An arginine on a loop of the target, a YCII-related domain-containing protein from Gammaproteobacteria, stood out in a site rich in acidic residues: glutamates from both chains of the starting antibody Fv formed salt bridges with it.

Target sequence: MKQYAVVAYDYTDAEAIDRRIAHREAHLEGLRQLARQGHFLSGGAILNEEGKMIGSNAHFLFADRQALDAWLATEPYMTGRVWEDVNIREVRLFDPHG

Starting design: VH: QVQLVQSGAEVKKPGASVKVSCKASGYTFTDAFIHWVRQAPGQGLEWMGRILALNGNTKYAPRLQDRVTMTRDTSTSTVYMELSSLRSEDTAVYYCARILIKELSIDYWGQGTTVTVSS VL: DVVMTQSPLSLPVTLGQPASISCKSSQSLLGSGGTNVLNWFQQRPGQSPRRLIYEGSNRASGVPDRFSGSGSGTDFTLKISRVEAEDVGVYYCMQLMSFPLTFGQGTRLEIK

A model of the two together, with the target as the first chain:
């Protein structure tokens, strides 16, 4: 199993925040399901200086990049065009508890 | 097929209100924003505001926000735009227009509703 | 407000010749992921507007190949490679980057 960081920034058009809000419940439910399966490790919104959501950052555990990409293809923020700029890197996360 | 069918022409006196309807068909009504754009005789296009059919959230042009109200009825797939305290400068053709939630462009326009404000 | 400036405002063109319309934005319309939030519409006499180009350069379904959009950021161009009689009308650019949403002034295309 490999660890991945996904750093995504939203579209910046006038409708972008309402599009994120419209897809948010489906997005969160998908992440809860991944967490129960051990695939979602941590994450949250990226904020601008005014405290407004402009993107997401998250850490995942998948067998390989192909498995992550397959999940992303069904992700509500991908299919709903909430995320515009998606950056993925394999990472090694530090566990401060053990 | 996608259609946006608007209510008929209106003639109003200054100070009155007008309410224009836009009935959507051919797609899932809650998947889109409905925008309102008006065009005074011989003039360009002016954005008035929009409503998200899913939850009723609105954004209005600052010039109009004290006079414009947009609502929707999901049971009839219809959006309404009401403009109050009408002036002669409000004489225009009023269009509704669709932007799908996941898209970044208007893809369909209504046929337009002529509103004439005269004393 | 984002100001959209079209030029020319009046465009007489000989049938069969090319036409080019400029649209300039007072702010960049380019998103961080490379999407330009700029659209072009055509309004034929007595008709509702219709979509021609979306996201700066993508031709809408049913729009003839002679129409093309180009540009990025603040400078955009609509081109018609060979003007036909049915192309008479007014052409508008529109930004969807920030509220209030704004249009260019329009370019009236006429056959001379």
């Amino acid at each position: 199993m490999k660890q991945y960081a996904v750093v995504a920034y939203d579209y910046t058009d006038a409708e972008a925040i309402d599009r994120r809000i419209a897809h948010r419940e489906a997005h969160l439910e998908g992440l809860r399901q991944l967490a129960r399966q051990g695939h979602f490790l941590s994450g949250g919104a990226i904020l601008n200086e005014e405290g407004k959501m402009i993107g997401s950052n998250a850490h995942f555990l998948f067998a390989d990049r192909q498995a992550l990409d397959a999940w992303l293809a069904t992700e509500p923020y991908m299919t709903g065009r909430v995320w515009e700029d998606v950056n993925i890197r394999e990472v090694r996360l530090f566990d401060p508890h053990g | 097929q996608v259609q946006l069918v608007q209510s008929g022409a209106e003639v109003k006196k200054p100070g009155a209100s007008v309410k224009v309807s836009c009935k959507a068909s051919g797609y899932t009504f809650t998947d889109a924003f409905i925008h309102w754009v008006r065009q005074a005789p011989g003039q360009g296009l002016e954005w008035m505001g929009r409503i998200l059919a899913l939850n009723g959230n609105t954004k209005y042009a600052p010039r109009l926000q004290d006079r414009v109200t947009m609502t929707r009825d999901t049971s009839t797939s219809t959006v309404y735009m009401e403009l109050s305290s009408l002036r002669s400068e409000d004489t225009a053709v009023y269009y509704c227009a669709r932007i799908l939630i996941k898209e970044l462009s208007i893809d369909y326009w209504g046929q337009g509703t002529t509103v004439t404000v005269s004393s | 407000d984002v100001v959209m400036t079209q030029s020319p405002l009046s465009l007489p063109v000989t049938l069969g010749q090319p036409a080019s319309i400029s649209c300039k934005s007072s702010q960049s319309l380019l998103g961080s992921g490379g999407t330009n939030v700029l659209n072009w519409f055509q309004q034929r006499p007595g008709q509702s507007p219709r979509r021609l180009i979306y996201e700066g350069s993508n031709r809408a379904s049913g729009v003839p190949d002679r129409f093309s959009g180009s540009g990025s950021g603040t400078d955009f161009t609509l081109k018609i490679s060979r003007v036909e009689a049915e192309d008479v009308g007014v052409y508008y650019c529109m930004q969807l980057m920030s509220f209030p949403l704004t249009f260019g002034q329009g370019t009236r295309l006429e056959i001379k």

All structures and changes in binding described here were computed, not measured. Numbering is sequential along each chain. Binder residues are marked VH or VL, and unmarked residues belong to the target.

## Candidate 1

VL G33->H replaced a CDR-L1 glycine whose backbone hydrogen-bonded to E84. When we introduced it, we saw looser predicted binding. The histidine lay against Y9, E84 and D85 and hydrogen-bonded to D85, which apparently did not make up for the lost backbone bond.

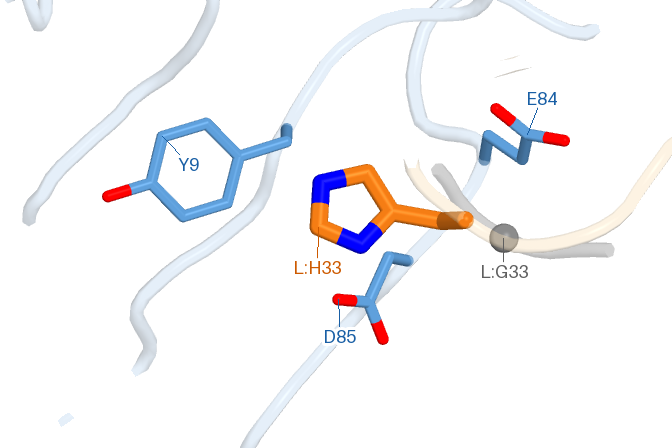
VL G33->H beside Y9, E84 and D85, with the old side chain in gray, the new one in orange and target residues in blue. Each close-up shows one of several predicted models, with close polar atoms joined by dashes; the text counts only contacts that most of the models share.

## Candidate 2

VH F33->K/VH E103->Y/VL L96->H changed a ring resting on E15 and D18, a salt-bridge partner of R81, and a residue bonded backbone to backbone with A14. According to the prediction, the binder became far worse at holding the target. No reliable pose emerged, and no single substitution could be blamed.

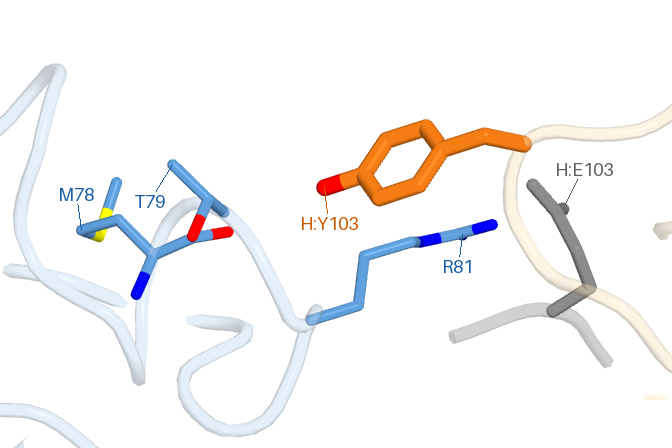
VH E103->Y laid onto the earlier design's pose, near M78, T79 and R81.

## Candidate 3

VL G33->K again replaced the glycine bonded to E84. Had it been adopted, the target would have been held more weakly in the model. The lysine kept that bond and formed a salt bridge with D85, but VL T35 lost its backbone bond to E84, suggesting a cost to the surrounding loop.

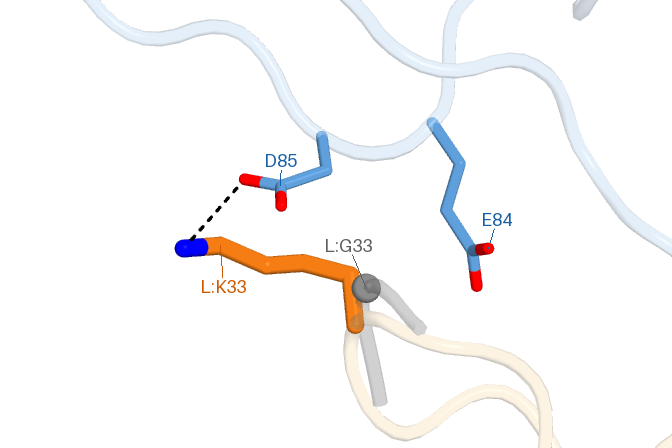
VL G33->K with E84 and D85.

## Candidate 4

VH R50->Y/VH L104->N/VL V37->R replaced an arginine paired with E15 and D18, a leucine against Y11, D13 and R81, and a valine touching D13. With these introduced, computed binding loosened. VH Y50 hydrogen-bonded to A14 and D18, VH N104 did so to R81, and VL R37 paired with E84. Losing the salt bridges of VH R50 and VH E103 may have outweighed these gains.

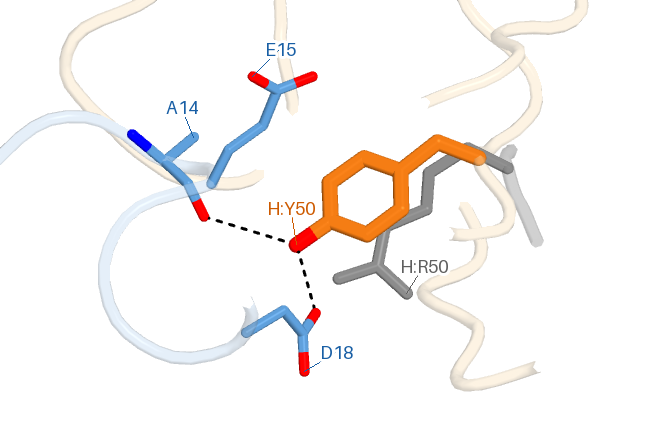
VH R50->Y near A14, E15 and D18.

## Candidate 5

VL T35->H altered a CDR-L1 threonine that touched Y11 and bonded to E84 through both backbone and side chain. By the prediction, it made the binder worse at holding the target. Histidine still reached both residues but lacked the backbone bond, perhaps because its ring shifted the loop.

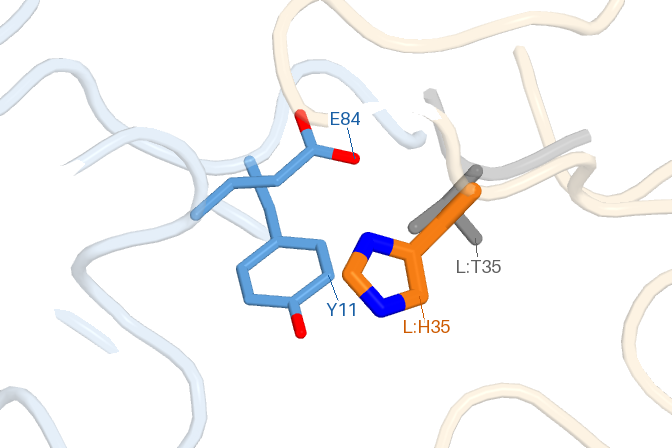
VL T35->H beside Y11 and E84.

## Candidate 6

VL E55->V exchanged the CDR-L2 glutamate paired with R81. If it were adopted, the target was expected to be held more weakly. Valine made no lasting contact, and a new backbone bond from VH K102 to R81 seemed a poor replacement for the charge pair.

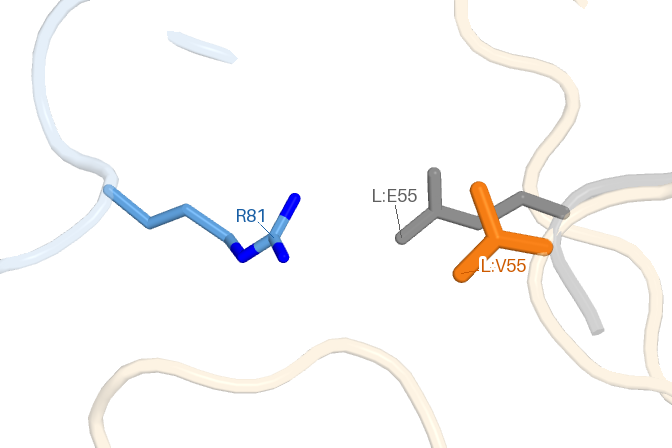
VL E55->V and R81.

## Candidate 7

VH K102->D reversed the charge of a CDR-H3 residue resting on G80. On introducing it, we saw tighter predicted binding, and this became the best design so far. Aspartate stayed against G80 and hydrogen-bonded to H23, while VL S32 gained a bond to E84. An acid probably suited the neighborhood of R19 and R81 better than lysine did.

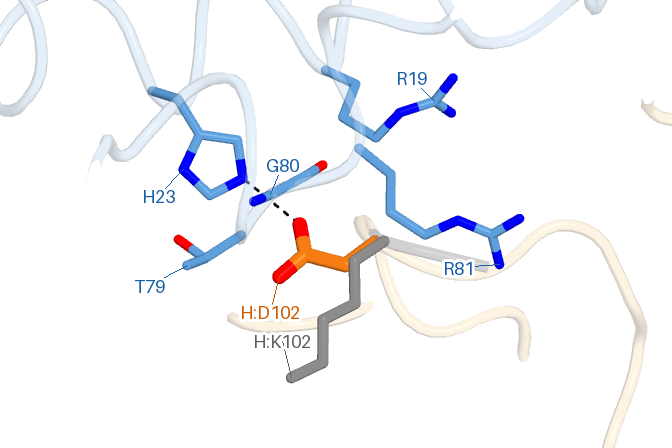
VH K102->D among R19, H23, T79, G80 and R81.

## Candidate 8

VL G31->R/VL L96->W/VL M97->W enlarged a glycine that grazed T12 and E84, along with the CDR-L3 residues bonded to the A14 backbone. The prediction left the binder much worse at holding the target. Crowding was plausible, but the pose was too uncertain to tell.

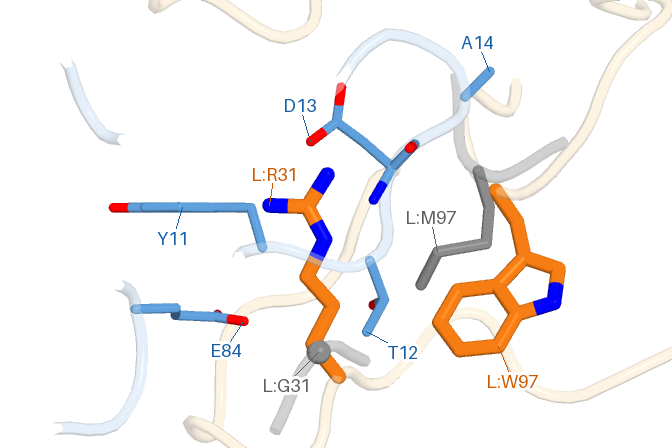
VL G31->R/VL M97->W laid onto the earlier design's pose, near Y11, T12, D13, A14 and E84.

## Candidate 9

VH A53->P/VL G31->L/VL G33->K changed a CDR-H2 alanine without stable target contact, the glycine grazing T12 and E84, and the glycine bonded to E84. Once these were adopted, the target was held more tightly in the model, giving a new best design so far.

VL L31 settled against Y11 and T12, and VL K33 lay along E84 and D85 with its backbone bond intact. VH P53 stayed off the target. Elsewhere, VH N57 gained a bond to D18 and VL F99 reached E15, while VL T35 let go of Y11 and E84. Since the lysine alone had been unfavorable, leucine packing was a plausible source of the gain, though the contributions were not separated.

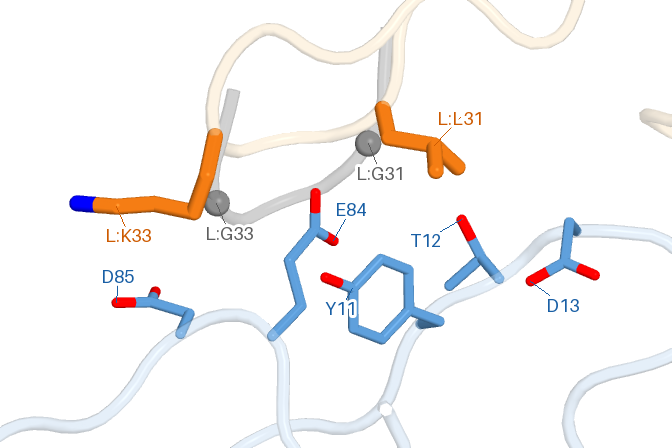
VL G31->L/VL G33->K with Y11, T12, D13, E84 and D85.

## Candidate 10

VL K33->V shortened the side chain lying along E84 and D85. When we introduced it, modelled binding loosened. Valine kept the backbone bond and touched Y11, but left D85, and VH E103 and VH L104 lost hold of R81. The branched residue may have shifted how the whole Fv sat.

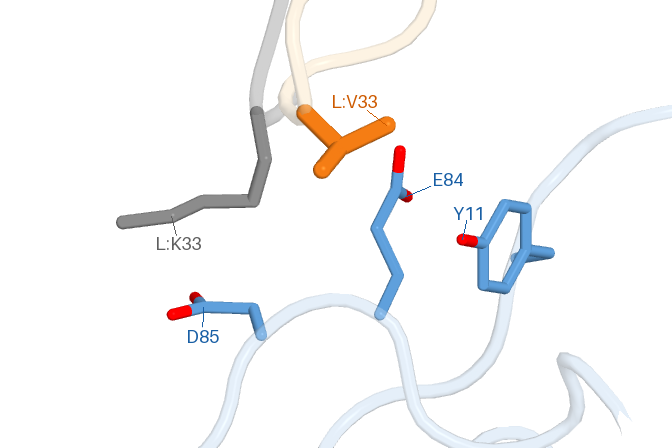
VL K33->V near Y11, E84 and D85.

## Candidate 11

VL L31->K put a charge where leucine had covered Y11 and T12. According to the prediction, it made the binder far worse at holding the target. Lysine touched only T12, and although VL T35 regained Y11 and E84, CDR-H3 lost contacts with R19, H23 and R81. This suggested that hydrophobic packing here helped seat the wider interface.

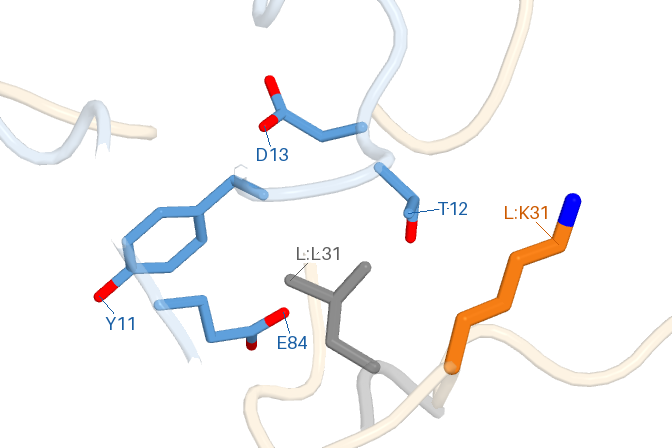
VL L31->K beside Y11, T12, D13 and E84.

## Candidate 12

VL M97->K changed a CDR-L3 residue bonded backbone to backbone with A14. Had it been adopted, the predicted hold would have been about equally tight, so methionine stayed. The bond persisted, presumably because it depended little on the side chain.

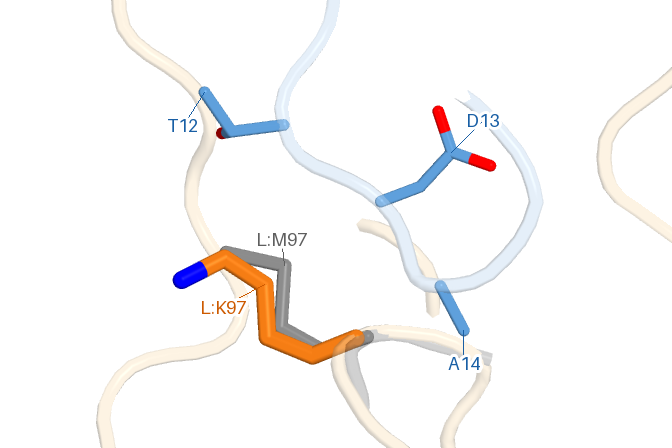
VL M97->K with T12, D13 and A14.

## Candidate 13

VH I99->Q replaced a CDR-H3 isoleucine that had no consistent target contact. With it introduced, we saw tighter computed binding, and it was carried forward. Glutamine only brushed E15, which gained packing from VH R50 and lost its bond to VH H35. A polar neighbor may have suited this acid, but the contacts did not clearly explain the gain.

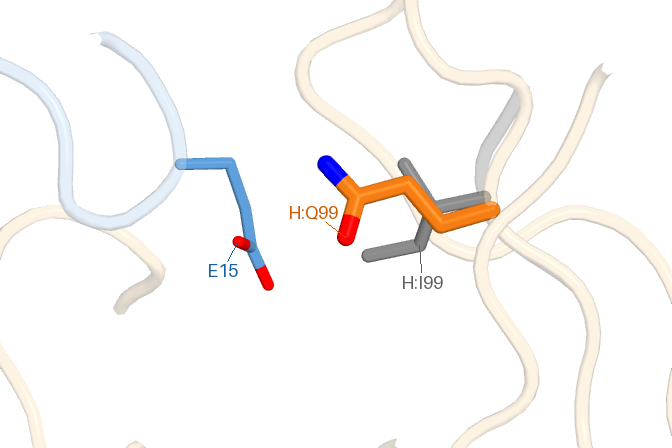
VH I99->Q and E15.

## Candidate 14

VH Q99->R placed a positive charge at the position brushing E15. The binder was predicted to be far worse at holding the target. Arginine formed salt bridges with D13 and E15 but also came close to R19. Repulsion, or the difficulty of fitting so long a side chain, probably outweighed the new pairs.

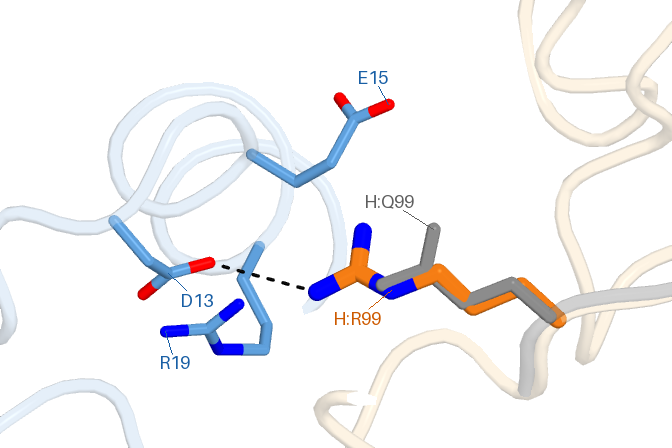
VH Q99->R among D13, E15 and R19.

## Candidate 15

VH F33->R/VH I101->F/VL K33->Y replaced the ring on E15 and D18, the isoleucine on R19 and A22, and the lysine along E84 and D85. Had these been adopted, the modelled hold would have been much weaker. Without a dependable pose, the cause remained open.

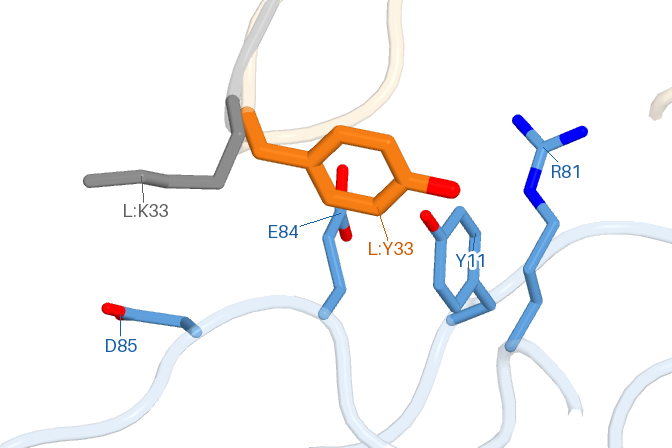
VL K33->Y laid onto the earlier design's pose, near Y11, R81, E84 and D85.

## Candidate 16

VH D102->Y/VL L31->N/VL K33->H exchanged the aspartate bonded to H23, the leucine on Y11 and T12, and the lysine along E84 and D85. When we introduced them, predicted binding became far looser. The binder could not be placed reliably, though giving up both the acid and the hydrophobic packing may have contributed.

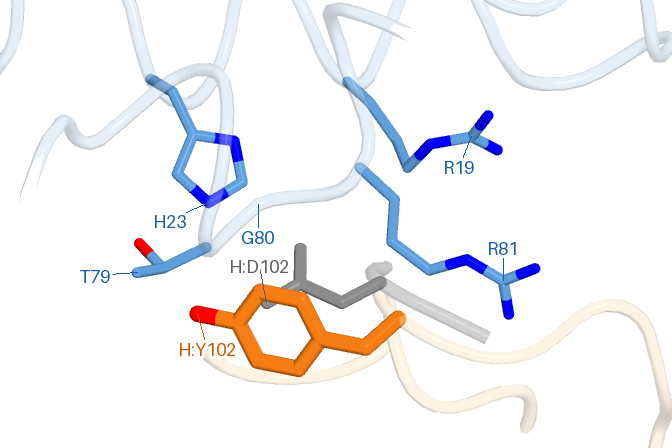
VH D102->Y with R19, H23, T79, G80 and R81.

## Candidate 17

VL S98->T added a methyl group to a CDR-L3 serine that skimmed A14. According to the prediction, the binder was not appreciably better or worse at holding the target, and serine stayed. Threonine touched A14 just as lightly, suggesting a peripheral position.

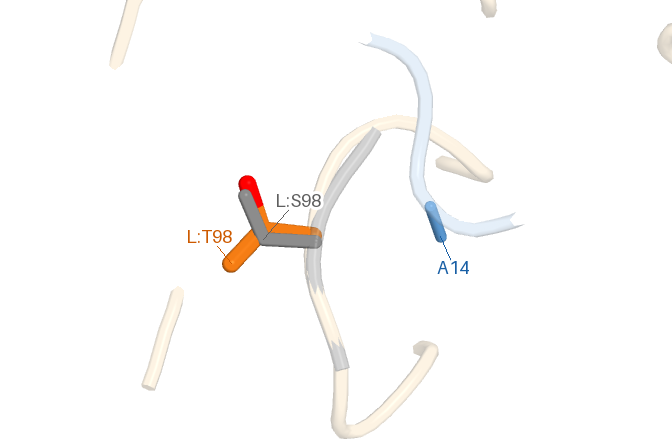
VL S98->T beside A14.

## Candidate 18

VL F99->Y added a hydroxyl to the CDR-L3 ring against A14 and E15. Had it been adopted, the target would have been held more weakly in the model. The tyrosine and VH Q99 both hydrogen-bonded to E15, but VH R50 lost its salt bridge there and VH N57 its bond to D18. The hydroxyl seemed to displace a better partner.

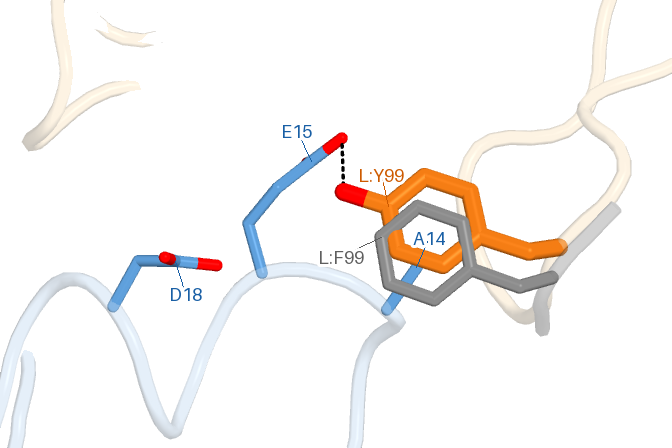
VL F99->Y near A14, E15 and D18.

## What the predictions favored

Candidate 13 was the best overall, carrying VH A53->P/VH I99->Q/VH K102->D/VL G31->L/VL G33->K. Its interface was modelled with confidence, and its predicted binding was far better than that of the starting design.

Final design: VH: QVQLVQSGAEVKKPGASVKVSCKASGYTFTDAFIHWVRQAPGQGLEWMGRILPLNGNTKYAPRLQDRVTMTRDTSTSTVYMELSSLRSEDTAVYYCARQLIDELSIDYWGQGTTVTVSS VL: DVVMTQSPLSLPVTLGQPASISCKSSQSLLLSKGTNVLNWFQQRPGQSPRRLIYEGSNRASGVPDRFSGSGSGTDFTLKISRVEAEDVGVYYCMQLMSFPLTFGQGTRLEIK

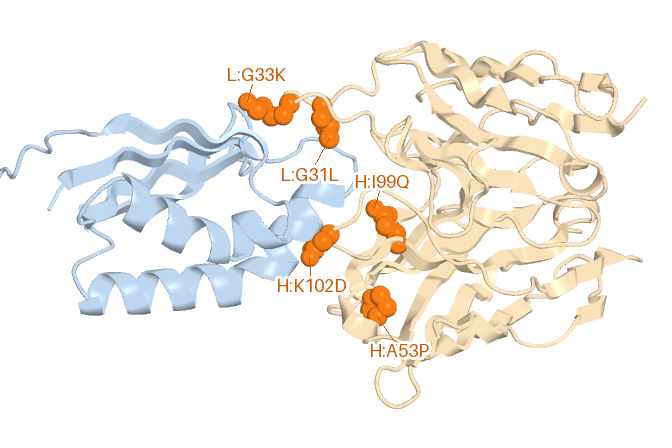
The final complex, with the target in pale blue, the binder in pale orange and side chains that differ from the start as orange spheres.

The predictions favored charges matched to their immediate surroundings: VH R50 against E15 and D18, acids at VH 103 and VL 55 around R81, and aspartate at VH 102 by H23. Neutral, polar glutamine did best at VH 99. Hydrophobic side chains supplied much of the packing, with VL L31 and VH L104 on Y11, VH I101 on R19 and A22, and VH F33 and VL F99 around E15. Backbone bonds tied CDR-L3 to A14 and CDR-L1 to E84, and lysine at VL 33 was favored only in the company of VL L31 and VH P53.

They disfavored lysine at VL 31, arginine at VH 99 near R19, removal of an acid beside R81, and a hydroxyl competing with VH R50 for E15. A new hydrogen bond or salt bridge often failed to improve predicted binding when it came at the expense of an existing one.